The target is the arginine repressor of Streptococcus, a DNA-binding regulator of arginine metabolism. The site considered here spans helices near its N-terminus, together with strands and loops from later in the chain.

Target sequence: MNKRERLEVIKDLVVRFPIDTQEEIVERLEAMGVNATQATVSRDIKELGIIKVPSADKGYIYGLPKAGLVKVKSQNVFEVSVMDKMINLRLVPGSSAVVKRRILEQFQEHVFSVIADDDSILLIVTNEGIISQIEQTVRGW

The binder is a nanobody that starts as: QLQLVESGGGLVQAGGSMRLSCAASRNTSPDVMGWHRQAPGKQRELVAKILLGHTEYADSVKGRFTISRDNTKNTVYLQMNSLKVEDTAVYYCAAQYTKSRPVYWGQGTQVTVSS

Predicted complex (target, then binder):
């Protein structure tokens, strides 16, 4: 993977994931087979103009100041409703892919099924014990 | 838990084409998916990986193989064109959540390219 391709991957990572450390960027690049050092990633971050911006979930995360795709303060979840092992989310239209990805990143081992359309997600969990934690987490998104 | 189901292998003549598929469990969304292969007497090697539309290929398959992913079906595909006898191997689907998670493997599917 050449430098131009590496920069594009880093840019997409910070847009799609709430990343708050350079180490996590390195780890995600390594999973793709790109063995970049933290020093290389630090220079890439500077070159791309990536900065830390506020986030509801993690304090400050990496983002693009001028890309118009920085989603650090957006509240995407309007309502959370729970019935038995089902959690229903009402979302900002168009945000379901991002919200679904964040749910699976944190709670995948507890998720039986997830169904999403453009503005809602129905989540089914394997254990009712996780519901409170999921609910509290997603309300800040 | 992450499970991978492979399909599409078999016998093909040299110069031919074949498409492999690998579906991940419906309640998972691994970040990186890809294919590795292991020929008889050789070590398992990377064939292709995909992350957010970004691809990585082994040099031996560049220009002949194409990896793609359908996120709505949670399925990765490997289109293999201009197949050579040396492409004969067991092909394994691989998936990984990033951040120090283990690589998850499918059971493997045999691809045999005859001259």
């Amino acid at each position: 993977m050449n430098k131009r391709e590496r920069l594009e991957v880093i840019k997409d990572l910070v847009v799609r994931f709430p990343i708050d450390t350079q180490e996590e960027i390195v780890e995600r690049l390594e999973a793709m087979g790109v063995n970049a050092t933290q020093a290389t990633v630090s220079r890439d971050i500077k070159e791309l103009g990536i900065i830390k911006v506020p986030s509801a979930d993690k304090g400050y995360i990496y983002g693009l100041p001028k890309a118009g795709l920085v989603k650090v303060k957006s509240q995407n979840v309007f309502e959370v409703s729970v019935m038995d092992k089902m959690i229903n989310l009402r979302l900002v239209p168009g945000s379901s892919a991002v919200v679904k990805r964040r749910i699976l990143e944190q709670f995948q081992e507890h998720v039986f099924s997830v169904i999403a359309d453009d503005d809602s997600i129905l989540l089914i969990v394997t254990n009712e014990g996780i519901i409170s934690q999921i609910e509290q987490t997603v309300r800040g998104w | 838990q992450l499970q991978l189901v492979e399909s599409g292998g078999g016998l093909v003549q040299a110069g031919g084409s074949m498409r492999l598929s690998c579906a991940a469990s419906r309640n998972t969304s691994p970040d990186v998916m890809g294919w590795h292969r292991q020929a008889p007497g050789k070590q398992r090697e990377l064939v292709a990986k995909i992350l957010l539309g970004h691809t990585e290929y082994a040099d031996s398959v560049k220009g002949r193989f194409t990896i793609s992913r359908d996120n709505t079906k949670n399925t990765v595909y490997l289109q293999m064109n201009s197949l050579k006898v040396e492409d004969t191997a067991v092909y394994y689907c691989a998936a990984q959540y990033t951040k120090s998670r283990p690589v998850y493997w499918g059971q493997g599917t045999q691809v045999t390219v005859s001259s």

Residues are numbered sequentially along each chain, not by an antibody scheme. All structures are computed, and every verdict on binding rests on a predicted score for the interface, not on measurement. Each mutant is compared with the parent sequence, meaning the best design up to that point.

The replacement E56I, in CDR2, has a positive predicted effect. The starting design cannot be placed reliably on the target, whereas the mutant docks with I56 against target M1 and M32. These methionines probably suit a branched hydrocarbon better than a carboxylate, which is costly to withdraw from water. I56 is carried forward.

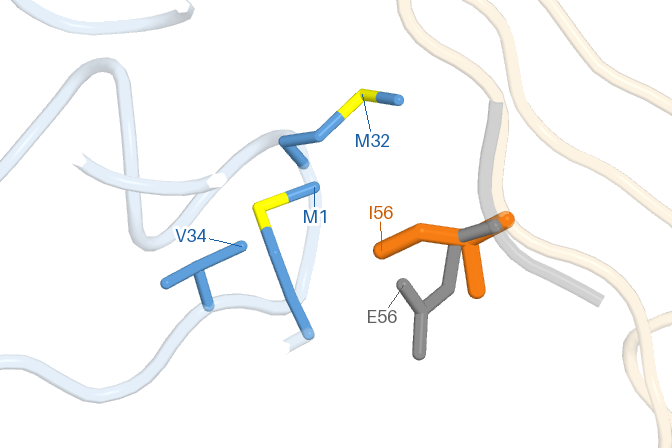
E56I beside target M1, M32 and V34, with the old side chain gray, the new one orange and target residues blue. Here and below, any dashes link polar atoms that lie close in one sampled model; the text counts only contacts that most of the models share.

Combining D31Y in CDR1 with L51F in CDR2 gives a mutant far superior by the score. The pose shifts. Binder D31 lies against target F17 and pairs with R28, while Y31 rests on P93. Binder L51 meets only target M32, while F51 also reaches L13 and F17, and binder R26 arrives at target R90 and D119. Fuller coverage of the hydrophobic patch is a plausible cause, but neither replacement can be credited alone. Both enter the parent sequence.

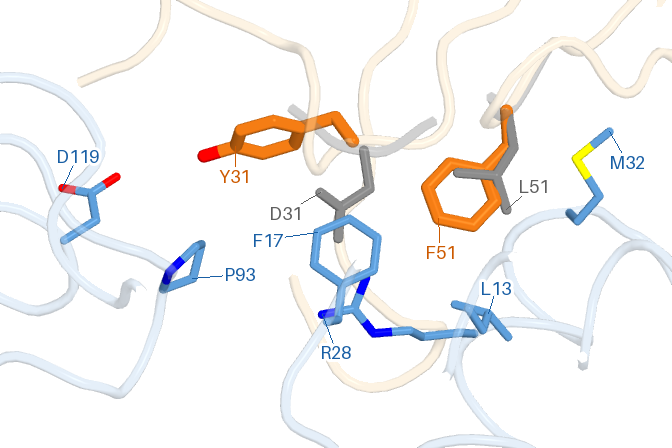
L51F and D31Y with target L13, F17, R28, M32, P93 and D119, the old binder superimposed on the new pose.

R26A, in CDR1, leaves the score about level. Binder R26 forms a salt bridge with target D119 but also lies against the positively charged R90. Alanine still touches R90, and binder Y104 gains a hydrogen bond to D119. The lost attraction may be offset by this bond and by relief of repulsion. The parent sequence keeps R26.

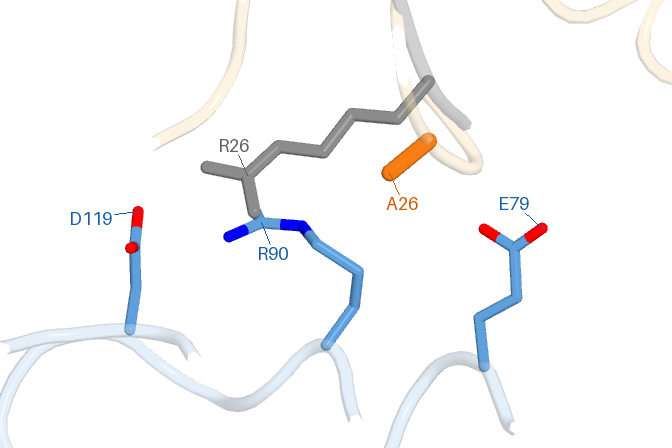
R26A near target E79, R90 and D119.

With R26Y in CDR1 and Y97D in CDR3, the nanobody is far less likely to bind, by the model. In the parent sequence, R26 pairs with target D119, while Y97 hydrogen-bonds to target R28 and lies against V92 and P93. The mutant has no dependable placement, so the damage cannot be traced to a particular contact or to either replacement. Both are dropped.

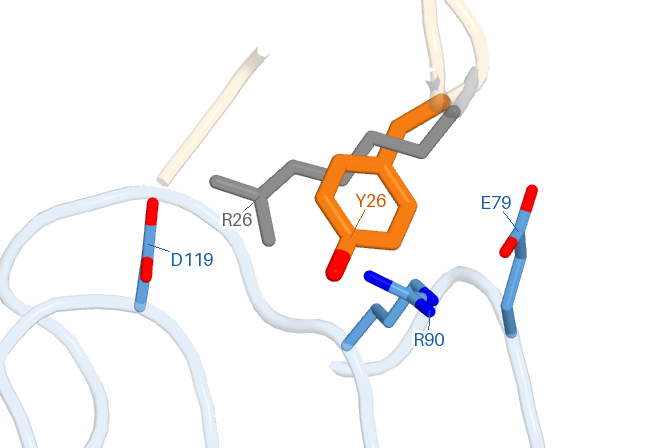
R26Y overlaid on the parent pose, with target E79, R90 and D119.

The predicted effect of Y97A, in CDR3, is neutral. Alanine keeps contact with target P93 but gives up R28 and V92. Binder T98 picks up target R28, and binder P30 leaves target F17. Despite its contacts, the tyrosine ring appears dispensable. The replacement is not adopted.

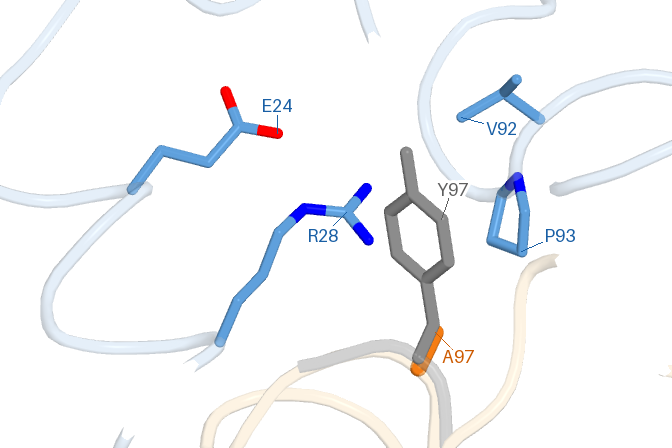
Y97A among target E24, R28, V92 and P93.

S29N in CDR1, together with I56V in CDR2, scores much like the parent sequence, which stands. Either residue at binder position 29 only grazes target F17. The shorter V56 largely withdraws from target M1 and M32, while binder T98 again meets target R28. In this combination, looser packing at position 56 seems tolerable.

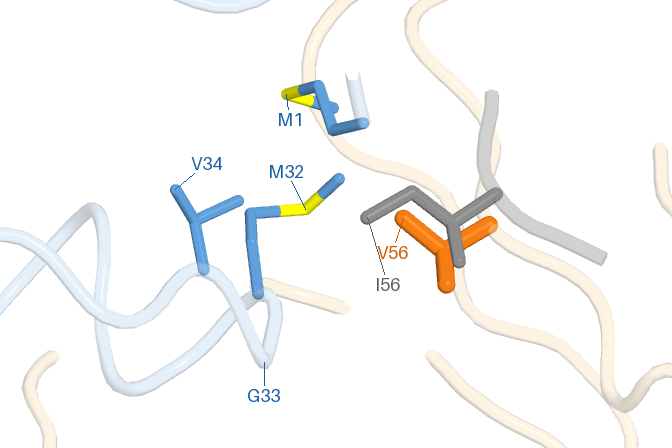
I56V with target M1, M32, G33 and V34.

T55I, in CDR2, makes no appreciable difference to the score and is set aside. Threonine brushes target M1 and M32, and isoleucine brushes only M32. This position probably lies too near the rim of the interface for added hydrophobicity to count.

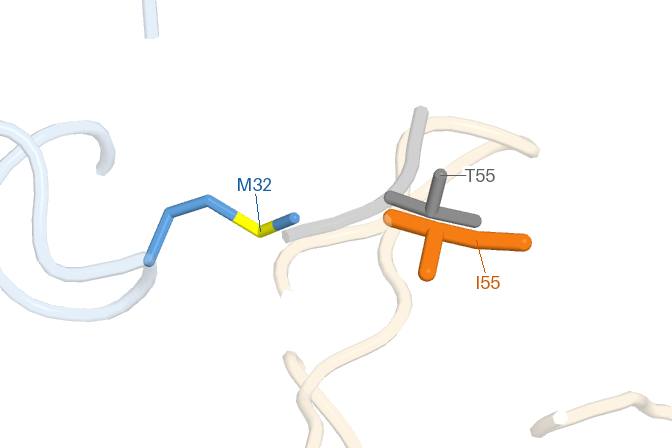
T55I next to target M32.

The CDR2 mutant I56F is inferior by the score. Where isoleucine sits against target M1 and M32, the larger phenylalanine makes only glancing contact with M32. Since valine also packs loosely without an evident penalty, the bulk or shape of the ring is a likelier fault than lost contact alone. I56 stays.

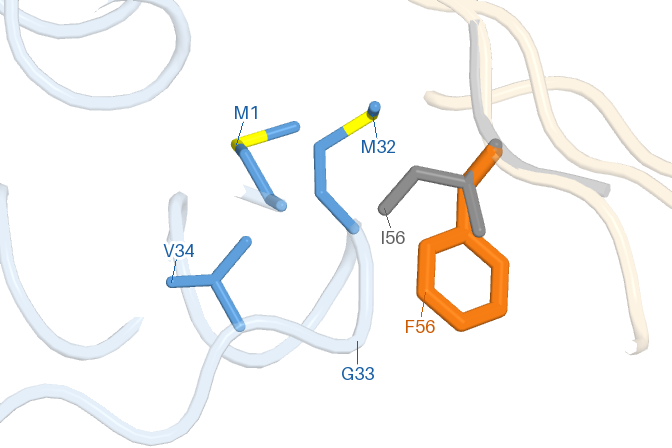
I56F with target M1, M32, G33 and V34.

For H54K, also in CDR2, the predicted effect is negative. Histidine lies on target E8 and V9 and hydrogen-bonds to D12. Lysine keeps that packing, reaches M1 and forms a salt bridge with E8, but lacks the D12 bond. Although binder P30 gains a backbone hydrogen bond to target R28, binder F51 and L52 lose target F17, and I56 loses target M1. The new charge pair apparently does not repay this disturbance, and H54 is retained.

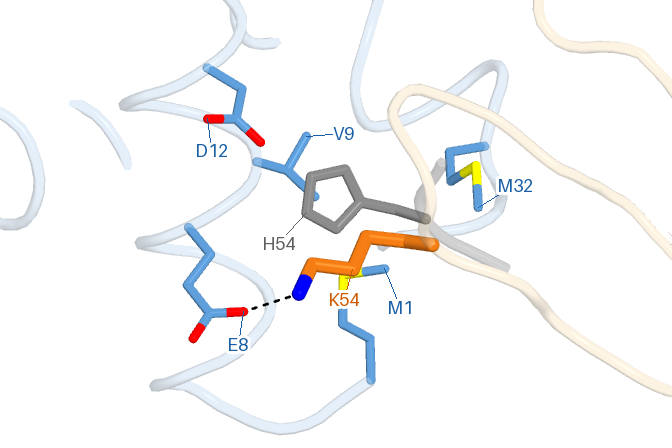
H54K among target M1, E8, V9, D12 and M32.

T98S, in CDR3, makes the nanobody more likely to bind, by the model. Threonine contacts target E27, whereas serine contacts both E27 and R28. Binder P30 and Y97 gain backbone hydrogen bonds to R28, though binder L52 loses target F17. Removing a methyl group may let the loops settle more closely around R28. S98 joins the parent sequence.

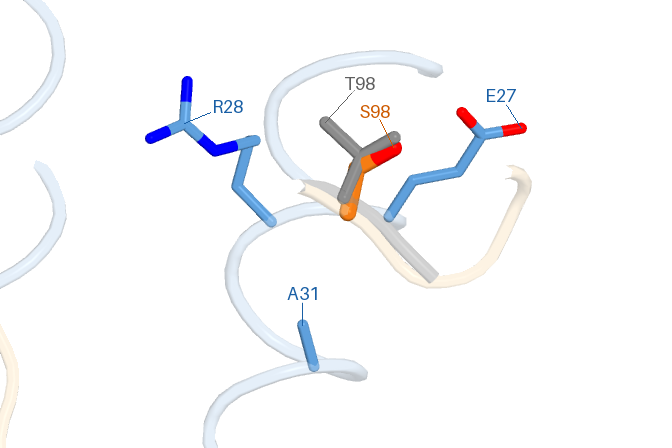
T98S beside target E27, R28 and A31.

Y97V, in CDR3, is on a par with the updated parent sequence by the score. Valine trades the contacts with target R28, V92 and P93 for one with D118. Other contacts rearrange: binder P30 moves from target R28 and F78 to P93, binder F51 reaches target V9, and binder R101 hydrogen-bonds to the backbone of target A116. Gains and losses seem to balance, and Y97 remains.

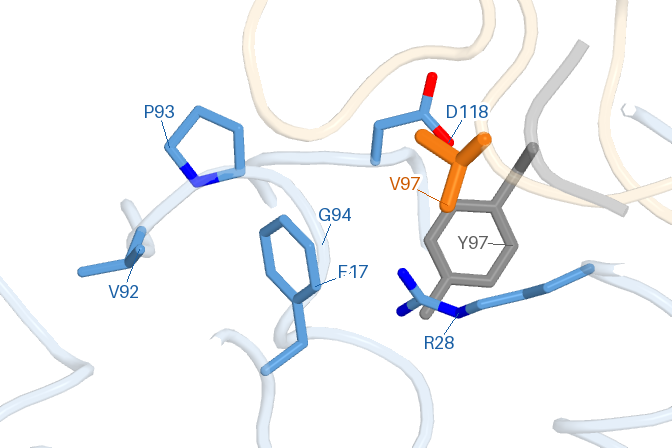
Y97V with target F17, R28, V92, P93, G94 and D118.

R26N, in CDR1, has a strongly negative predicted effect and is discarded. Arginine engages target R90 and D119, but with asparagine the model finds no convincing complex. Because alanine is tolerated in an earlier parent sequence, loss of the salt bridge is an insufficient explanation, and the contacts offer no other.

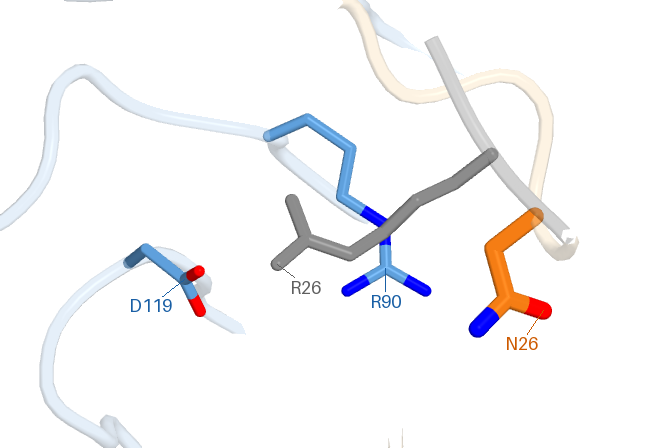
R26N overlaid on the parent pose, with target R90 and D119.

A mutant carrying H54E in CDR2 and S98R in CDR3 is far inferior by the score. E54 loses the hydrogen bond to target D12 and brings its negative charge close to target E5. R98 adds a salt bridge with target E27 and contact with E24. Elsewhere, binder Y31 loses a hydrogen bond to target D119, and F51 exchanges target F17 for V9. Repulsion from the acidic helix is a reasonable suspect, but neither replacement is tested alone. Neither is kept.

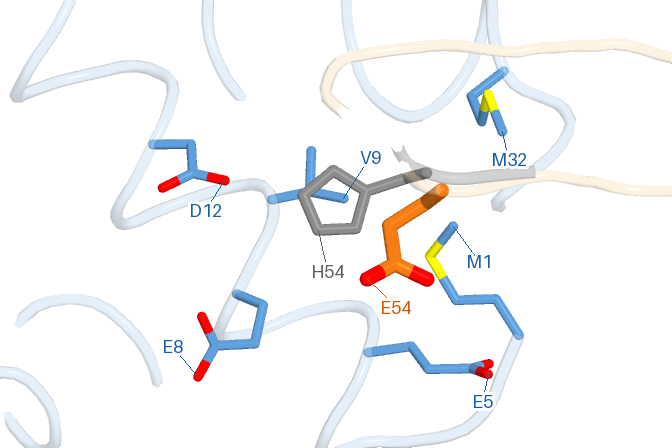
H54E among target M1, E5, E8, V9, D12 and M32.

By the model, the CDR3 replacement Y97R makes binding less likely. Arginine gives up the tyrosine's hydrogen bonds and packing and scarcely reaches target R28. Binder Y31 also loses its bond to target D119, and Q96 leaves target A31. As alanine and valine are accepted here, the problem may be a long cationic side chain near R28 rather than the missing ring. The parent sequence is unchanged.

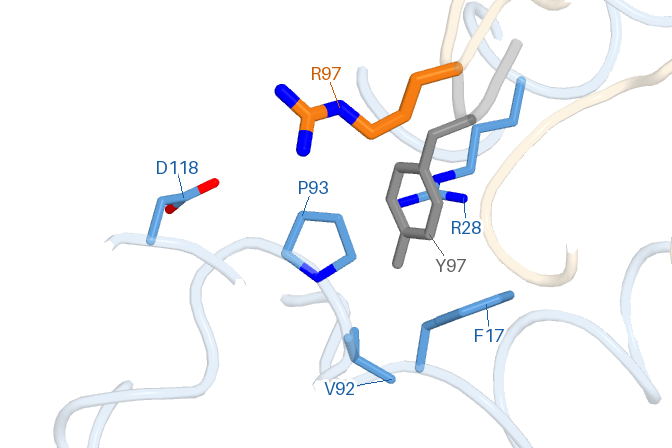
Y97R with target F17, R28, V92, P93 and D118.

With N27V, in CDR1, the predicted effect is large and negative. Binder N27 rests on the target strand at F78 and E79, while the mutant cannot be docked with any certainty. A β-branched residue may disfavor the loop conformation that asparagine allows, although the contacts cannot establish this. N27 is retained.

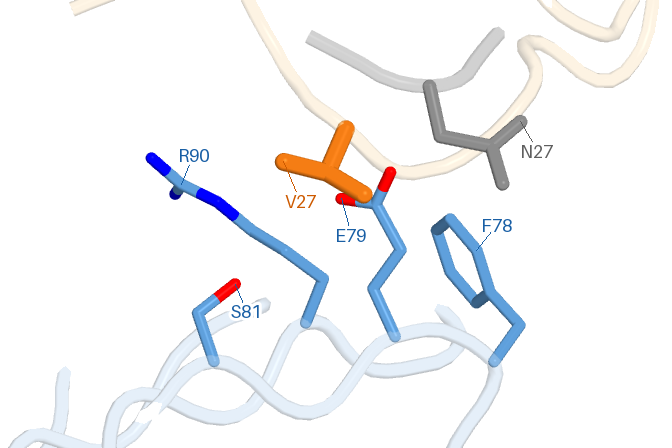
N27V overlaid on the parent pose, with target F78, E79, S81 and R90.

The best design overall carries D31Y, L51F, E56I and T98S. It is far superior to the start by the score, and its interface is predicted with confidence.

Final sequence: QLQLVESGGGLVQAGGSMRLSCAASRNTSPYVMGWHRQAPGKQRELVAKIFLGHTIYADSVKGRFTISRDNTKNTVYLQMNSLKVEDTAVYYCAAQYSKSRPVYWGQGTQVTVSS

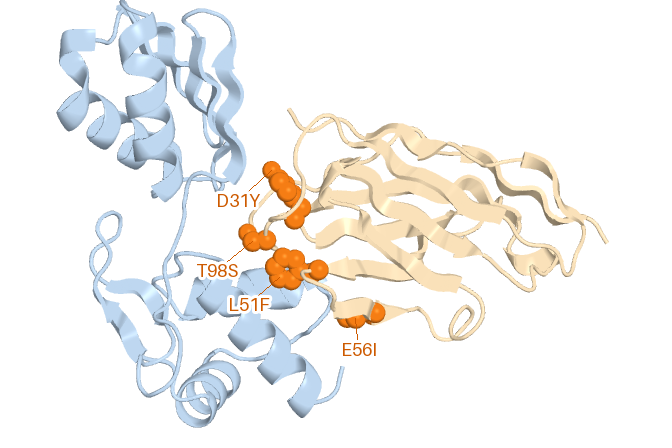
The final complex, with the target pale blue, the binder pale orange and side chains that differ from the start as orange spheres.

The predictions favor a binder whose CDR2 covers the target's hydrophobic patch, with a branched aliphatic residue at position 56 against M1 and M32, and F51 against L13, F17 and M32. The support for F51 is shared with Y31, which hydrogen-bonds to target D119 in the final model. Beside this patch, histidine at binder position 54 suits the acidic helix and bonds to target D12. In CDR3, a small serine at position 98 is preferred against target E27 and R28, while binder K99 and S100 hydrogen-bond to E27 and R101 pairs with target D118. In CDR1, the model favors keeping N27 on target F78 and E79, with arginine or alanine at position 26.

Binder positions 29 and 55 appear peripheral, and position 97 accepts tyrosine or a small nonpolar residue. The predictions argue against glutamate or phenylalanine at 56, lysine at 54, arginine at 97, asparagine at 26 and valine at 27, as well as the pairs R26Y with Y97D and H54E with S98R. They do not reward a new salt bridge that comes at the expense of the packing on target F17 and the hydrogen bond to D12.